# Side-chain changes in a minibinder against a DUF2470 domain

The site on this DUF2470 domain-containing protein from Mycobacteriales posed a problem of mixed chemistry. Its strands exposed aromatic and aliphatic side chains beside charged and polar ones, so a binder had to cover oily surface without stranding the neighboring polar groups. All structures and outcomes described here were model predictions, and none was measured experimentally.

Target sequence: MQTTTSVIPAPTTAERVRTALIRADTTQLAIDGLRSTPHLGSSSPRRRAGRGGRRRGQPPRRTRLAVRQRRHPAMLELTDHSPIALRNPVRSLIWLSGALRPVEHPRRVAAEIAEILPHPELLDVGHRSELLCLTLDSVVAADTTGAEAVDVADVLDAAPDPFAALETGWLQHLEEDHADIVRQIARRIPPAHRGGRIRPLGLDRYGLRLRVESEGDDHDVRIPFHEPVDDPAALSRALRLLVGCPFRNGLPPRT

Starting binder, 64 residues: MSAAELAKSYQEREREREDDDDDDDDFDEEYLELMYNMLLSLNSGDSEDANKLGKFLYRRKRRQ

Predicted starting complex, target first:
């Protein structure tokens, strides 16, 4: 007999980060030393007080030259927006911090990337553009509940959710055509946390996420499937099981 | 300074400086400070302050 532990089925934070890397639609980059000499260990939280004036005697330098010759501390922010019009459209933020380095053989690497993920900007690599690699030192994820640090090794070992590419269509369909289904699944939210407008937020192999747009604040609730699913037919069936209607419409239980 | 007081301070300063015409799509200076303070809080084990800063940064992004 195989006994499953009572662990609530949910993605790890590392899995959520990998999934968000596929879904994120906005990226922003901050390079330490973008306006001055790069510097690790500056203790000032203020740009004007801590970093901007320290290297007055240096001649002007191109930031790209500094990045090409040594590691530059940098942080990348990825924003994962909801595909439906939520009151607060950001589902999560991911911060990747580490060091930027020029890629060895940048035109070859750009060609390899283009085979998987074609972007016109890859044609400029080696001419007007440089290809940089961010070597990760830390990963932080944030959402309505706050921020959480994630081990880099865990992120590198994790896989994204198998439905990451399909999620947008499913969420839009739930919002536009199946508000009744969302409302019925929302009955699984504890009453103390159910006050507000309920919106579909996320869908993965482990369950459905809902956003509760409450008075003054938003919070997110996960409604787990009975067990994880791995293909679209199973996903559809798992969603129907969450509805939990006590009166079936007479259809026999079939796969 | 607590994470909530820092976030409120940035919110007030942002209202006073909203017309900075920067066509750069990098972070503004005040947002960067909040991000680095959040990282400092996480590294020092102060998860309560980090969570508050993370919530503030999350809400600030609601405008895109």
């Amino acid at each position: 007999m195989q006994t499953t532990t009572s662990v609530i089925p949910a993605p790890t934070t590392a899995e959520r980060v990998r999934t968000a890397l596929i879904r994120a639609d906005t990226t922003q980059l901050a390079i330490d030393g973008l306006r001055s000499t790069p510097h690790l260990g500056s203790s000032s939280p203020r740009r004007r007080a801590g970093r901007g004036g320290r290297r007055r005697g240096q001649p002007p330098r191109r930031t790209r030259l500094a990045v090409r010759q040594r590691r530059h501390p940098a942080m990348l922010e990825l924003t994962d927006h909801s595909p439906i019009a939520l009151r607060n459209p950001v589902r999560s933020l991911i911060w990747l911090s580490g060091a930027l380095r020029p890629v060895e053989h940048p035109r070859r690497v750009a060609a390899e990337i283009a085979e998987i993920l074609p972007h016109p900007e890859l044609l400029d690599v080696g001419h007007r553009s440089e290809l940089l690699c961010l070597t990760l030192d830390s990963v932080v994820a944030a959402d309505t509940t706050g921020a959480e640090a994630v081990d880099v090794a865990d992120v590198l070992d994790a896989a994204p959710d198998p439905f990451a590419a399909l999620e947008t269509g499913w969420l839009q369909h739930l919002e536009e055509d199946h508000a009744d289904i969302v409302r019925q699944i929302a009955r699984r939210i504890p009453p103390a946390h159910r006050g507000g407008r309920i919106r579909p937020l996320g869908l993965d192999r482990y369950g459905l996420r809902l956003r509760v747009e409450s008075e003054g604040d938003d919070h997110d609730v996960r409604i787990p499937f009975h067990e994880p699913v791995d293909d679209p037919a199973a996903l559809s069936r798992a969603l129907r099981l969450l509805v939990g209607c006590p009166f079936r419409n007479g259809l026999p239980p079939r796969t | 300074m607590s994470a909530a007081e820092l976030a409120k301070s940035y919110q007030e300063r942002e209202r006073e400086r909203e017309d900075d015409d920067d066509d750069d799509d990098d972070f503004d200076e005040e947002y960067l400070e909040l991000m680095y303070n959040m990282l400092l809080s996480l590294n020092s084990g102060d998860s309560e302050d980090a969570n508050k800063l993370g919530k503030f940064l999350y809400r600030r992004k609601r405008r895109q």

The binder met the target with two helices. Each mutant was built on, and compared with, the best design so far, called the template.

## F27D, N37H and M38E

All three changes lay in the binder's first helix. F27 had rested against target Q28, L29, A30 and E77, and M38 against target W95 and V140, while N37 had no stable partner. The predicted verdict on binding was unfavorable, and the mutant could not be placed reliably. Acids probably made poor substitutes for two nonpolar packing residues, although the individual effects were not separable.

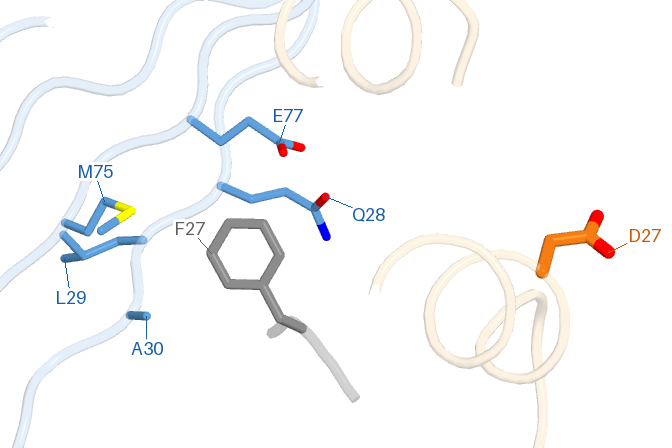
F27D overlaid on the template pose near target Q28, L29, A30 and E77, with the old side chain gray, the new one orange and target residues blue. Here and below, any dashes link polar atoms that lie close in one sampled model; the text counts only contacts that most of the models share.

## D24N, M35A and K61F

Binder D24 had made no lasting contact, and M35 had lain on target M75 and W95. K61, in the second helix, had formed a salt bridge with target E77, hydrogen-bonded to Q28 and touched L93. Judged against the template, the mutant had diminished predicted binding. Its position on the target was uncertain. Lost hydrophobic bulk at 35, lost charge at 61, or both could have been responsible.

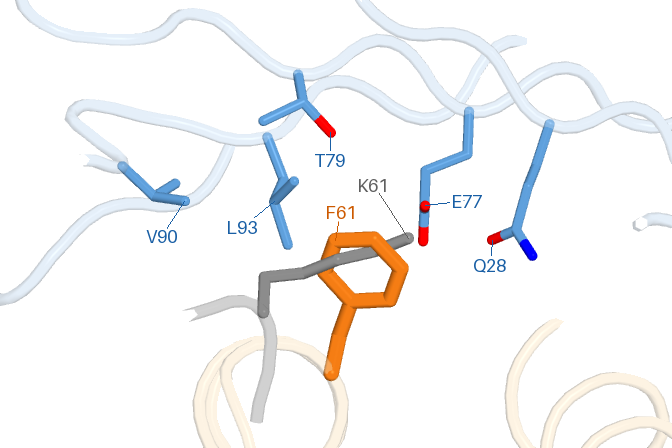
K61F near target Q28, E77, T79 and L93.

## M38W

Binder M38 had packed against target W95 and V140. The change to tryptophan decreased the predicted affinity, and no dependable binding mode emerged. Since the side chain remained hydrophobic, the likely difficulty was shape: a rigid indole may not have fitted where flexible methionine did.

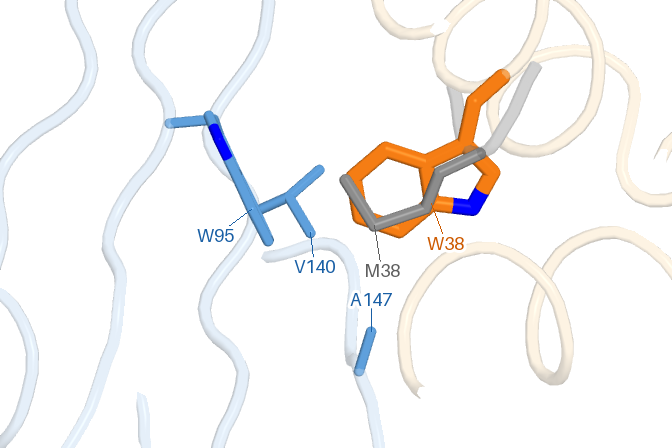
M38W near target W95, V140 and A147.

## R62E

Binder R62, at the end of the second helix, had touched target loop residue N88. With R62E in place, the binder roughly matched the template in predicted binding and was not retained. The pose shifted, but glutamate still touched N88, suggesting that this contact did not require a positive charge.

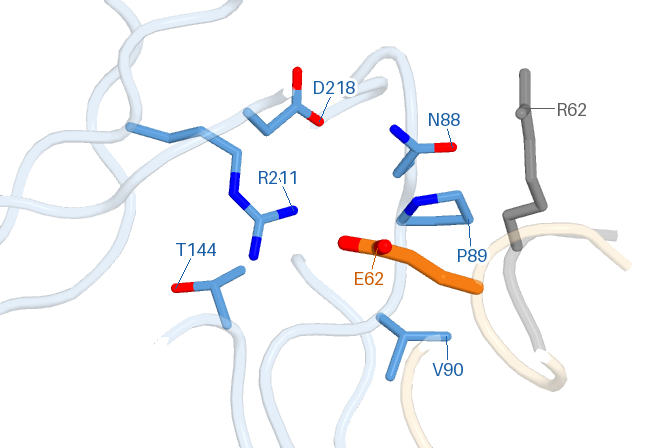
R62E near target N88, V90, R211 and D218.

## M38E, L39F and R59W

Binder M38 had contacted target W95 and V140, L39 had contacted M75, and R59 had paired with target D217. Together the changes hurt predicted binding and left the complex poorly defined. A carboxylate on the hydrophobic patch was a plausible cause, as was the loss of the salt bridge, but no single change could be blamed.

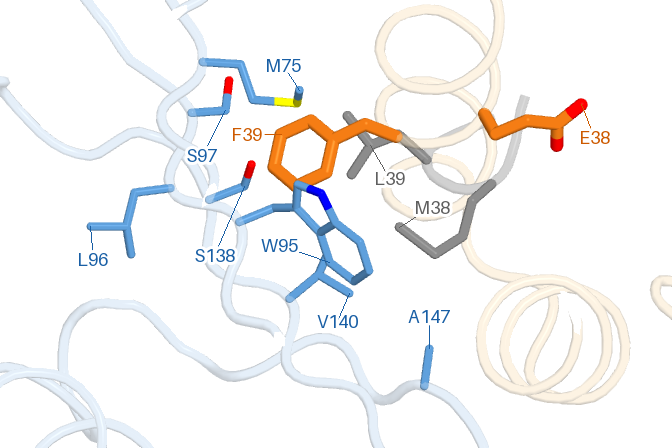
L39F and M38E near target M75, W95, S97 and V140.

## R17E

Binder R17, in the first helix, had no consistent contact with the target. For this charge reversal, the computed verdict was neutral. The pose moved, and glutamate likewise found no partner, which probably explained the tolerance.

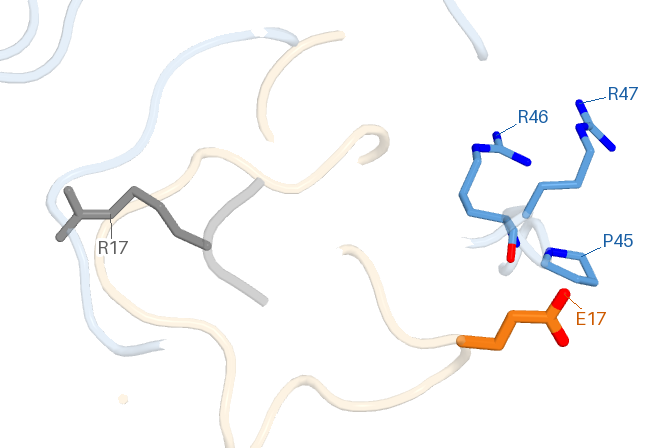
R17E, with the template overlaid on the new pose, near target P45, R46 and R47.

## Y31K

Binder Y31, in the first helix, had both hydrogen-bonded to and leaned on target E77. Relative to the template, Y31K conferred weaker predicted binding, with no trustworthy placement. Lysine could in principle have paired with the glutamate, but apparently did not replace a hydrogen-bond donor held on a rigid ring.

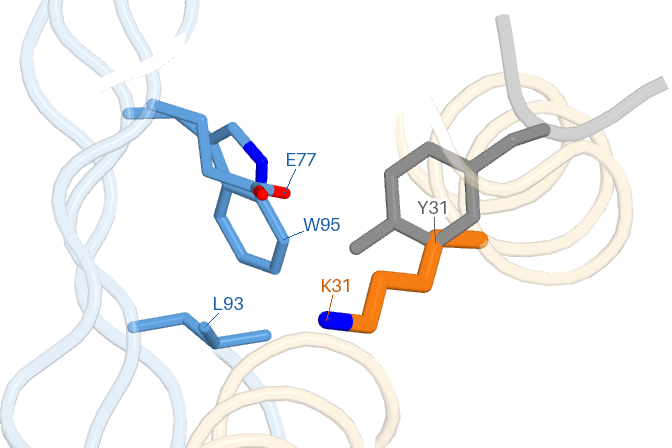
Y31K overlaid on the template pose near target E77, L93 and W95.

## R17L

Here binder R17, which had no regular target partner, became hydrophobic. The change did not appreciably alter the predicted affinity. Although the pose shifted, leucine also stayed unengaged, consistent with a position outside the interface.

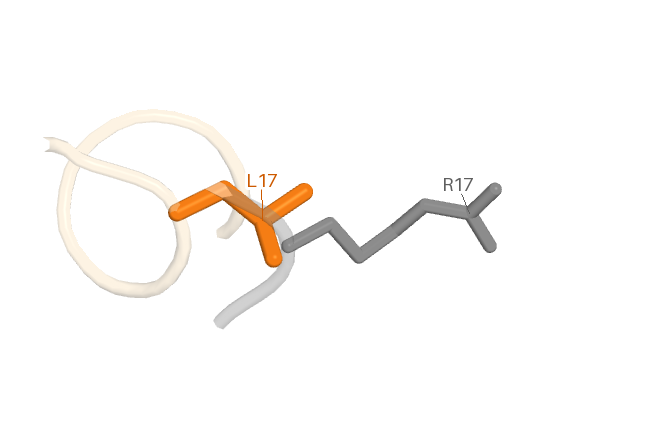
R17L, with the template overlaid on the new pose and no target residue close enough to draw.

## A50T

Binder A50, in the second helix, had only grazed target A147. With threonine in place, the binder was predicted to perform about as well as the template. T50 brushed target V140 in a shifted pose, and binder F27 lost its packing with target Q28, L29 and E77. Those F27 contacts therefore seemed dispensable, at least in this pose.

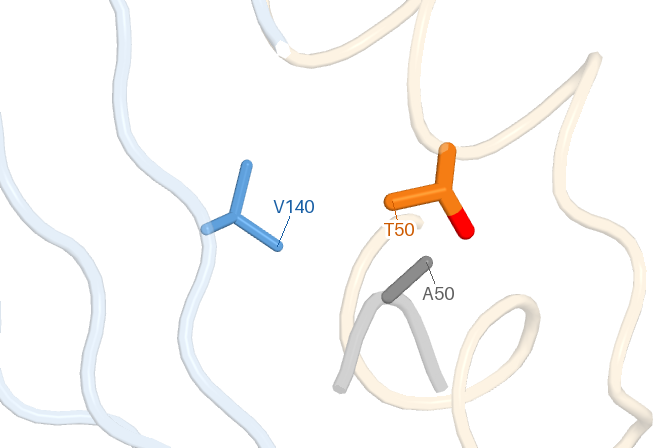
A50T, with the template overlaid on the new pose, near target V140.

## Y31F

This change removed only the hydroxyl of binder Y31, the residue that had packed against and hydrogen-bonded to target E77. It hurt predicted binding, and the mutant had no well-supported pose. Together with Y31K, this suggested that neither a ring nor a donor was sufficient alone, and that the position needed tyrosine's combination of the two.

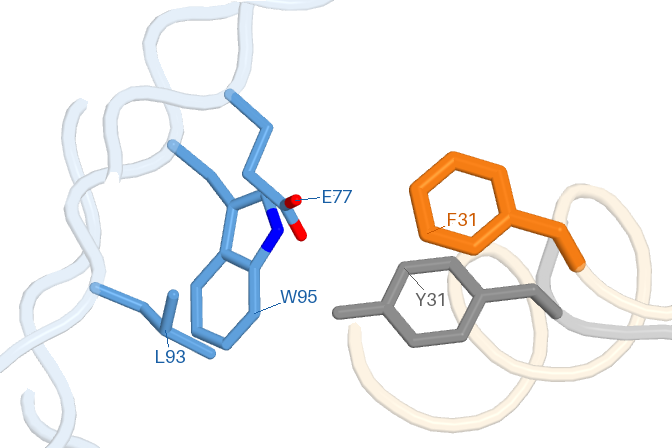
Y31F overlaid on the template pose near target E77, L93 and W95.

## Y58M

Binder Y58, in the second helix, had hydrogen-bonded to target R211 and the V90 backbone, and had packed against V90, D143 and T144. The predicted verdict on Y58M was favorable, and this mutant became the template.

M58 lay against target V90, R91, S92, L93, A142 and D143, with a backbone hydrogen bond to N88. As the pose shifted, binder L42 gained target A147 and E148, and F27 exchanged L29 for M75. Binder M38 lost V140, and L39 lost M75. The flexible side chain probably settled between the strands more closely than the ring had, outweighing the loss of tyrosine's hydrogen bonds.

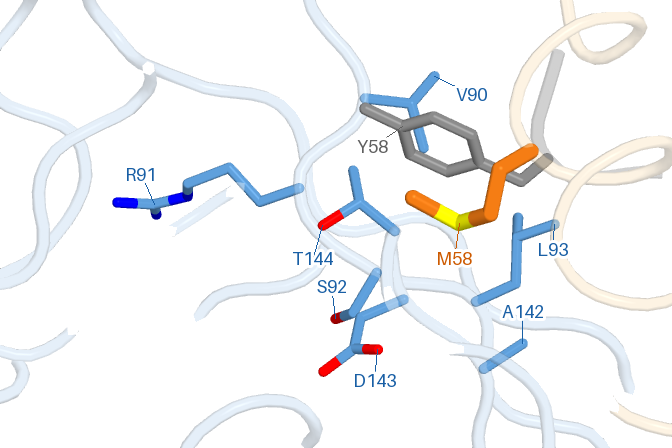
Y58M near target V90, R91, S92, L93, A142 and D143.

## R17N, M35F and K55A

In the new template, binder R17 had skimmed target R35, and binder M35 had packed against target M75 and W95. K55, in the second helix, had lain along target T144, T145 and G146. Judged against the template, the mutant showed essentially no change in predicted binding and was not kept.

F35 retained both of methionine's partners, whereas N17 and A55 had none. In the altered pose, binder E33 and Y36 formed polar contacts with target R35, and Y31 hydrogen-bonded to W95. Packing was lost between binder Y31, L39 and L42 and target E77, V140 and A147, respectively. Gains and losses may have cancelled.

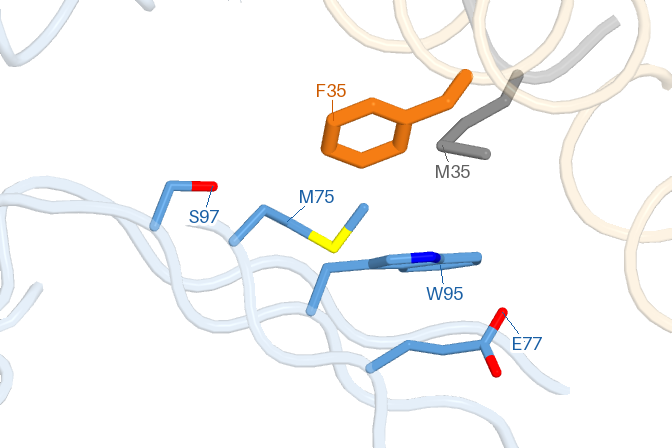
M35F near target M75, E77, W95 and S97.

## L57I, M58A and R59Q

These neighbors lay in the binder's second helix. L57 had touched target W95, M58 had contacted the V90 to L93 stretch along with A142 and D143, and R59 had formed a salt bridge with D217. The changes sharply decreased the predicted affinity, and no reliable complex was obtained. Truncating M58 probably left a gap, but β-branching at 57 and the lost charge at 59 could also have contributed.

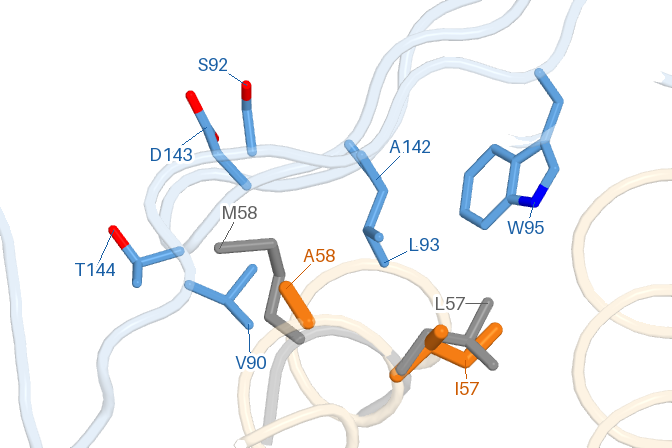
M58A and L57I near target V90, L93, W95, A142 and D143.

## L42W

Binder L42, late in the first helix, had nestled against target V140, A147 and E148. With L42W in place, the binder fell far below the template in predicted binding and could not be positioned with confidence. As at position 38, tryptophan was probably too bulky for the space.

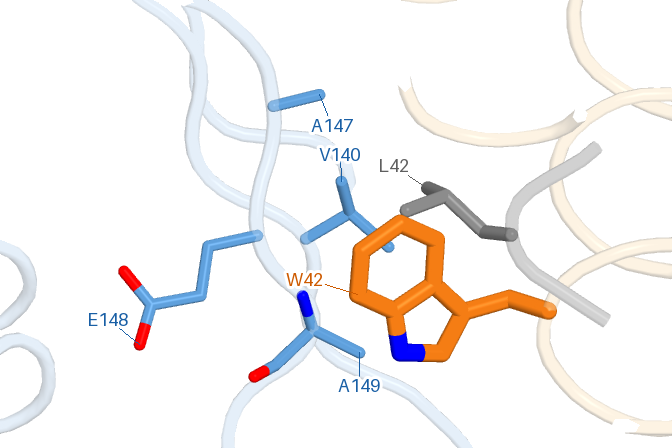
L42W near target V140, A147, E148 and A149.

## E16L

Binder E16, in the first helix, had made only glancing contact with target R35. The change was neutral for predicted binding. L16 had no stable partner, and a shift in pose separated binder L42 from target A147 and M58 from R91. The marginal contact at 16 had apparently contributed little.

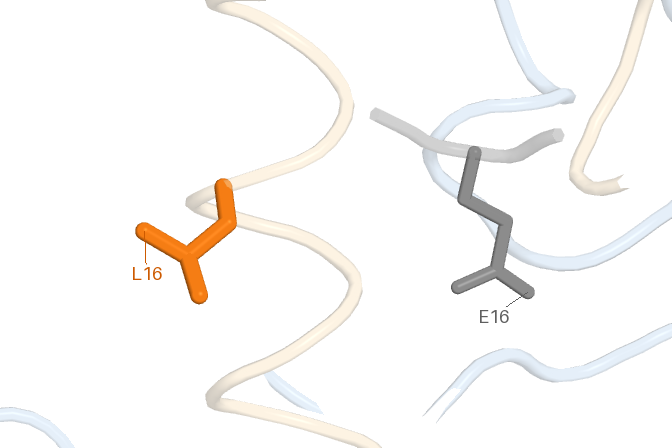
E16L, with the template overlaid on the new pose and no target residue close enough to draw.

## L39F

Binder L39 had packed against target V140 in this template. For L39F alone, the computed verdict was favorable, and the change was carried forward with Y58M.

F39 reached target M75, W95, L96, S97 and S138. The pose adjusted so that binder R62 touched target N88, while F27 lost A30 and M75, and L42 lost A147. The flat ring probably covered more of the strand surface than leucine could. The earlier mutant containing L39F may thus have suffered from M38E or R59W, though it had also been built on a different template.

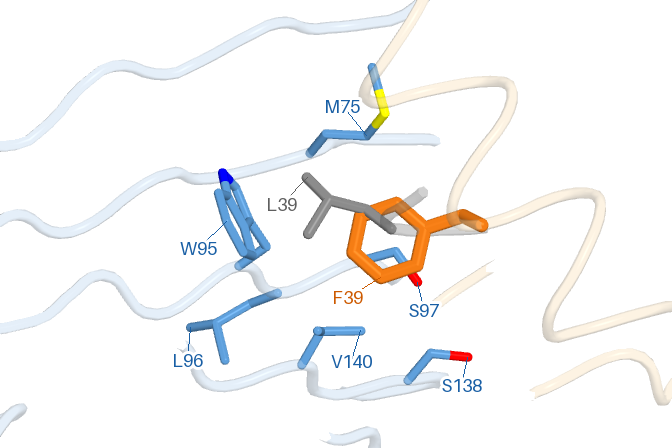
L39F, with the template overlaid on the new pose, near target M75, W95, L96, S97 and S138.

## M35F

Binder M35 had packed against target M75 and W95, one helical turn from the new F39. Compared with the template, M35F conferred diminished predicted binding.

F35 kept both partners, and binder F27 gained target L29, A30 and M75 as the pose moved, but F39 lost W95. The two rings may have competed for the same surface. That would fit the earlier tolerance of F35 when position 39 held leucine, although other changes had accompanied it then.

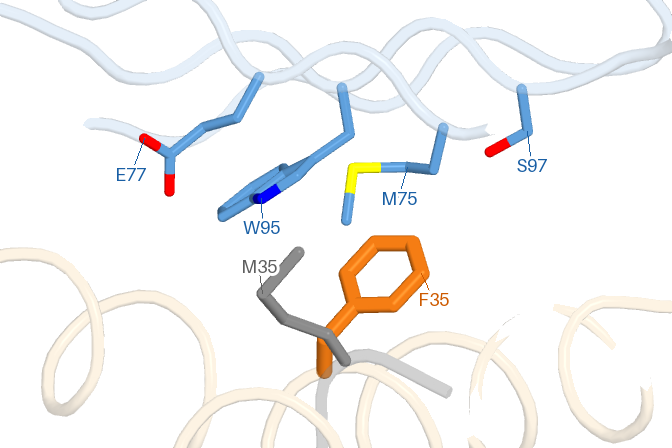
M35F beside target M75, E77, W95 and S97.

## K55E, K61R and R62M

In the binder's second helix, K55 had touched target G146, and K61 had paired with E77 while contacting V90 and L93. R62 had touched N88 and formed a salt bridge with D218, but had also sat near the like charge of target R211. Together the changes increased the predicted affinity, and all three were kept.

E55 contacted target G146 and A147. R61 retained E77 and L93, and added a hydrogen bond to T79 and a backbone hydrogen bond to N88. M62 packed against N88, V90, T144 and D218 and also made a backbone hydrogen bond to N88. With the shift in pose, binder M35 gained target E77 and M58 lost V90. Arginine's wider hydrogen bonding at 61 and relief of repulsion at 62 were plausible reasons, but none of the three changes was tested alone.

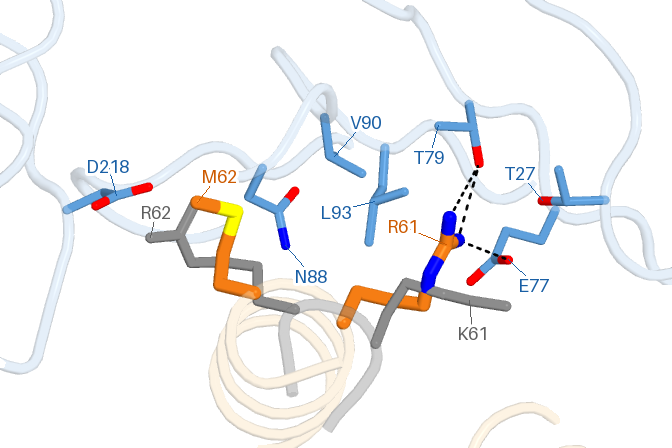
K61R and R62M near target E77, T79, N88, V90, L93 and D218.

## The resulting design

The best design carried L39F, K55E, Y58M, K61R and R62M. Its predicted binding was far better than that of the starting binder, and its interface was modelled with confidence.

Final sequence: MSAAELAKSYQEREREREDDDDDDDDFDEEYLELMYNMFLSLNSGDSEDANKLGEFLMRRRMRQ

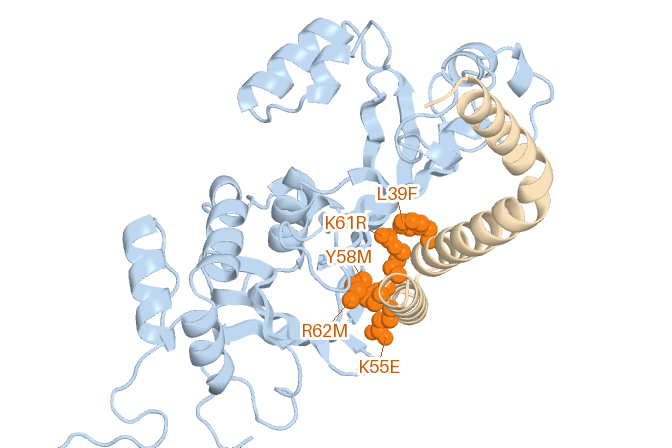
The whole final complex, with the target pale blue, the binder pale orange and side chains that differ from the start as orange spheres.

## What the predictions favored

The predictions favored fitted hydrophobic coverage of target M75, W95 and V140, supplied by binder M35, Y36, M38, F39 and L57. Phenylalanine suited position 39, with flexible methionines beside it at 35 and 38 and leucine at 42. A further methionine at 58 suited the surface around target L93 and A142.

At the polar edge, target E77 was best served by binder Y31, with its hydroxyl intact, and a positive side chain at 61. R61, M62 and E55 were favored as a group, while N51 hydrogen-bonded to the target backbone at A149. Binder positions 16, 17 and 50 tolerated the changes tried.

The predictions argued against tryptophan at 38 or 42, lysine or phenylalanine at 31, and a phenylalanine at 35 next to F39. An acid at 38, alanine at 35 or 58, and loss of the positive charge at 59 or 61 also looked unfavorable, though these were seen only in combination with other changes.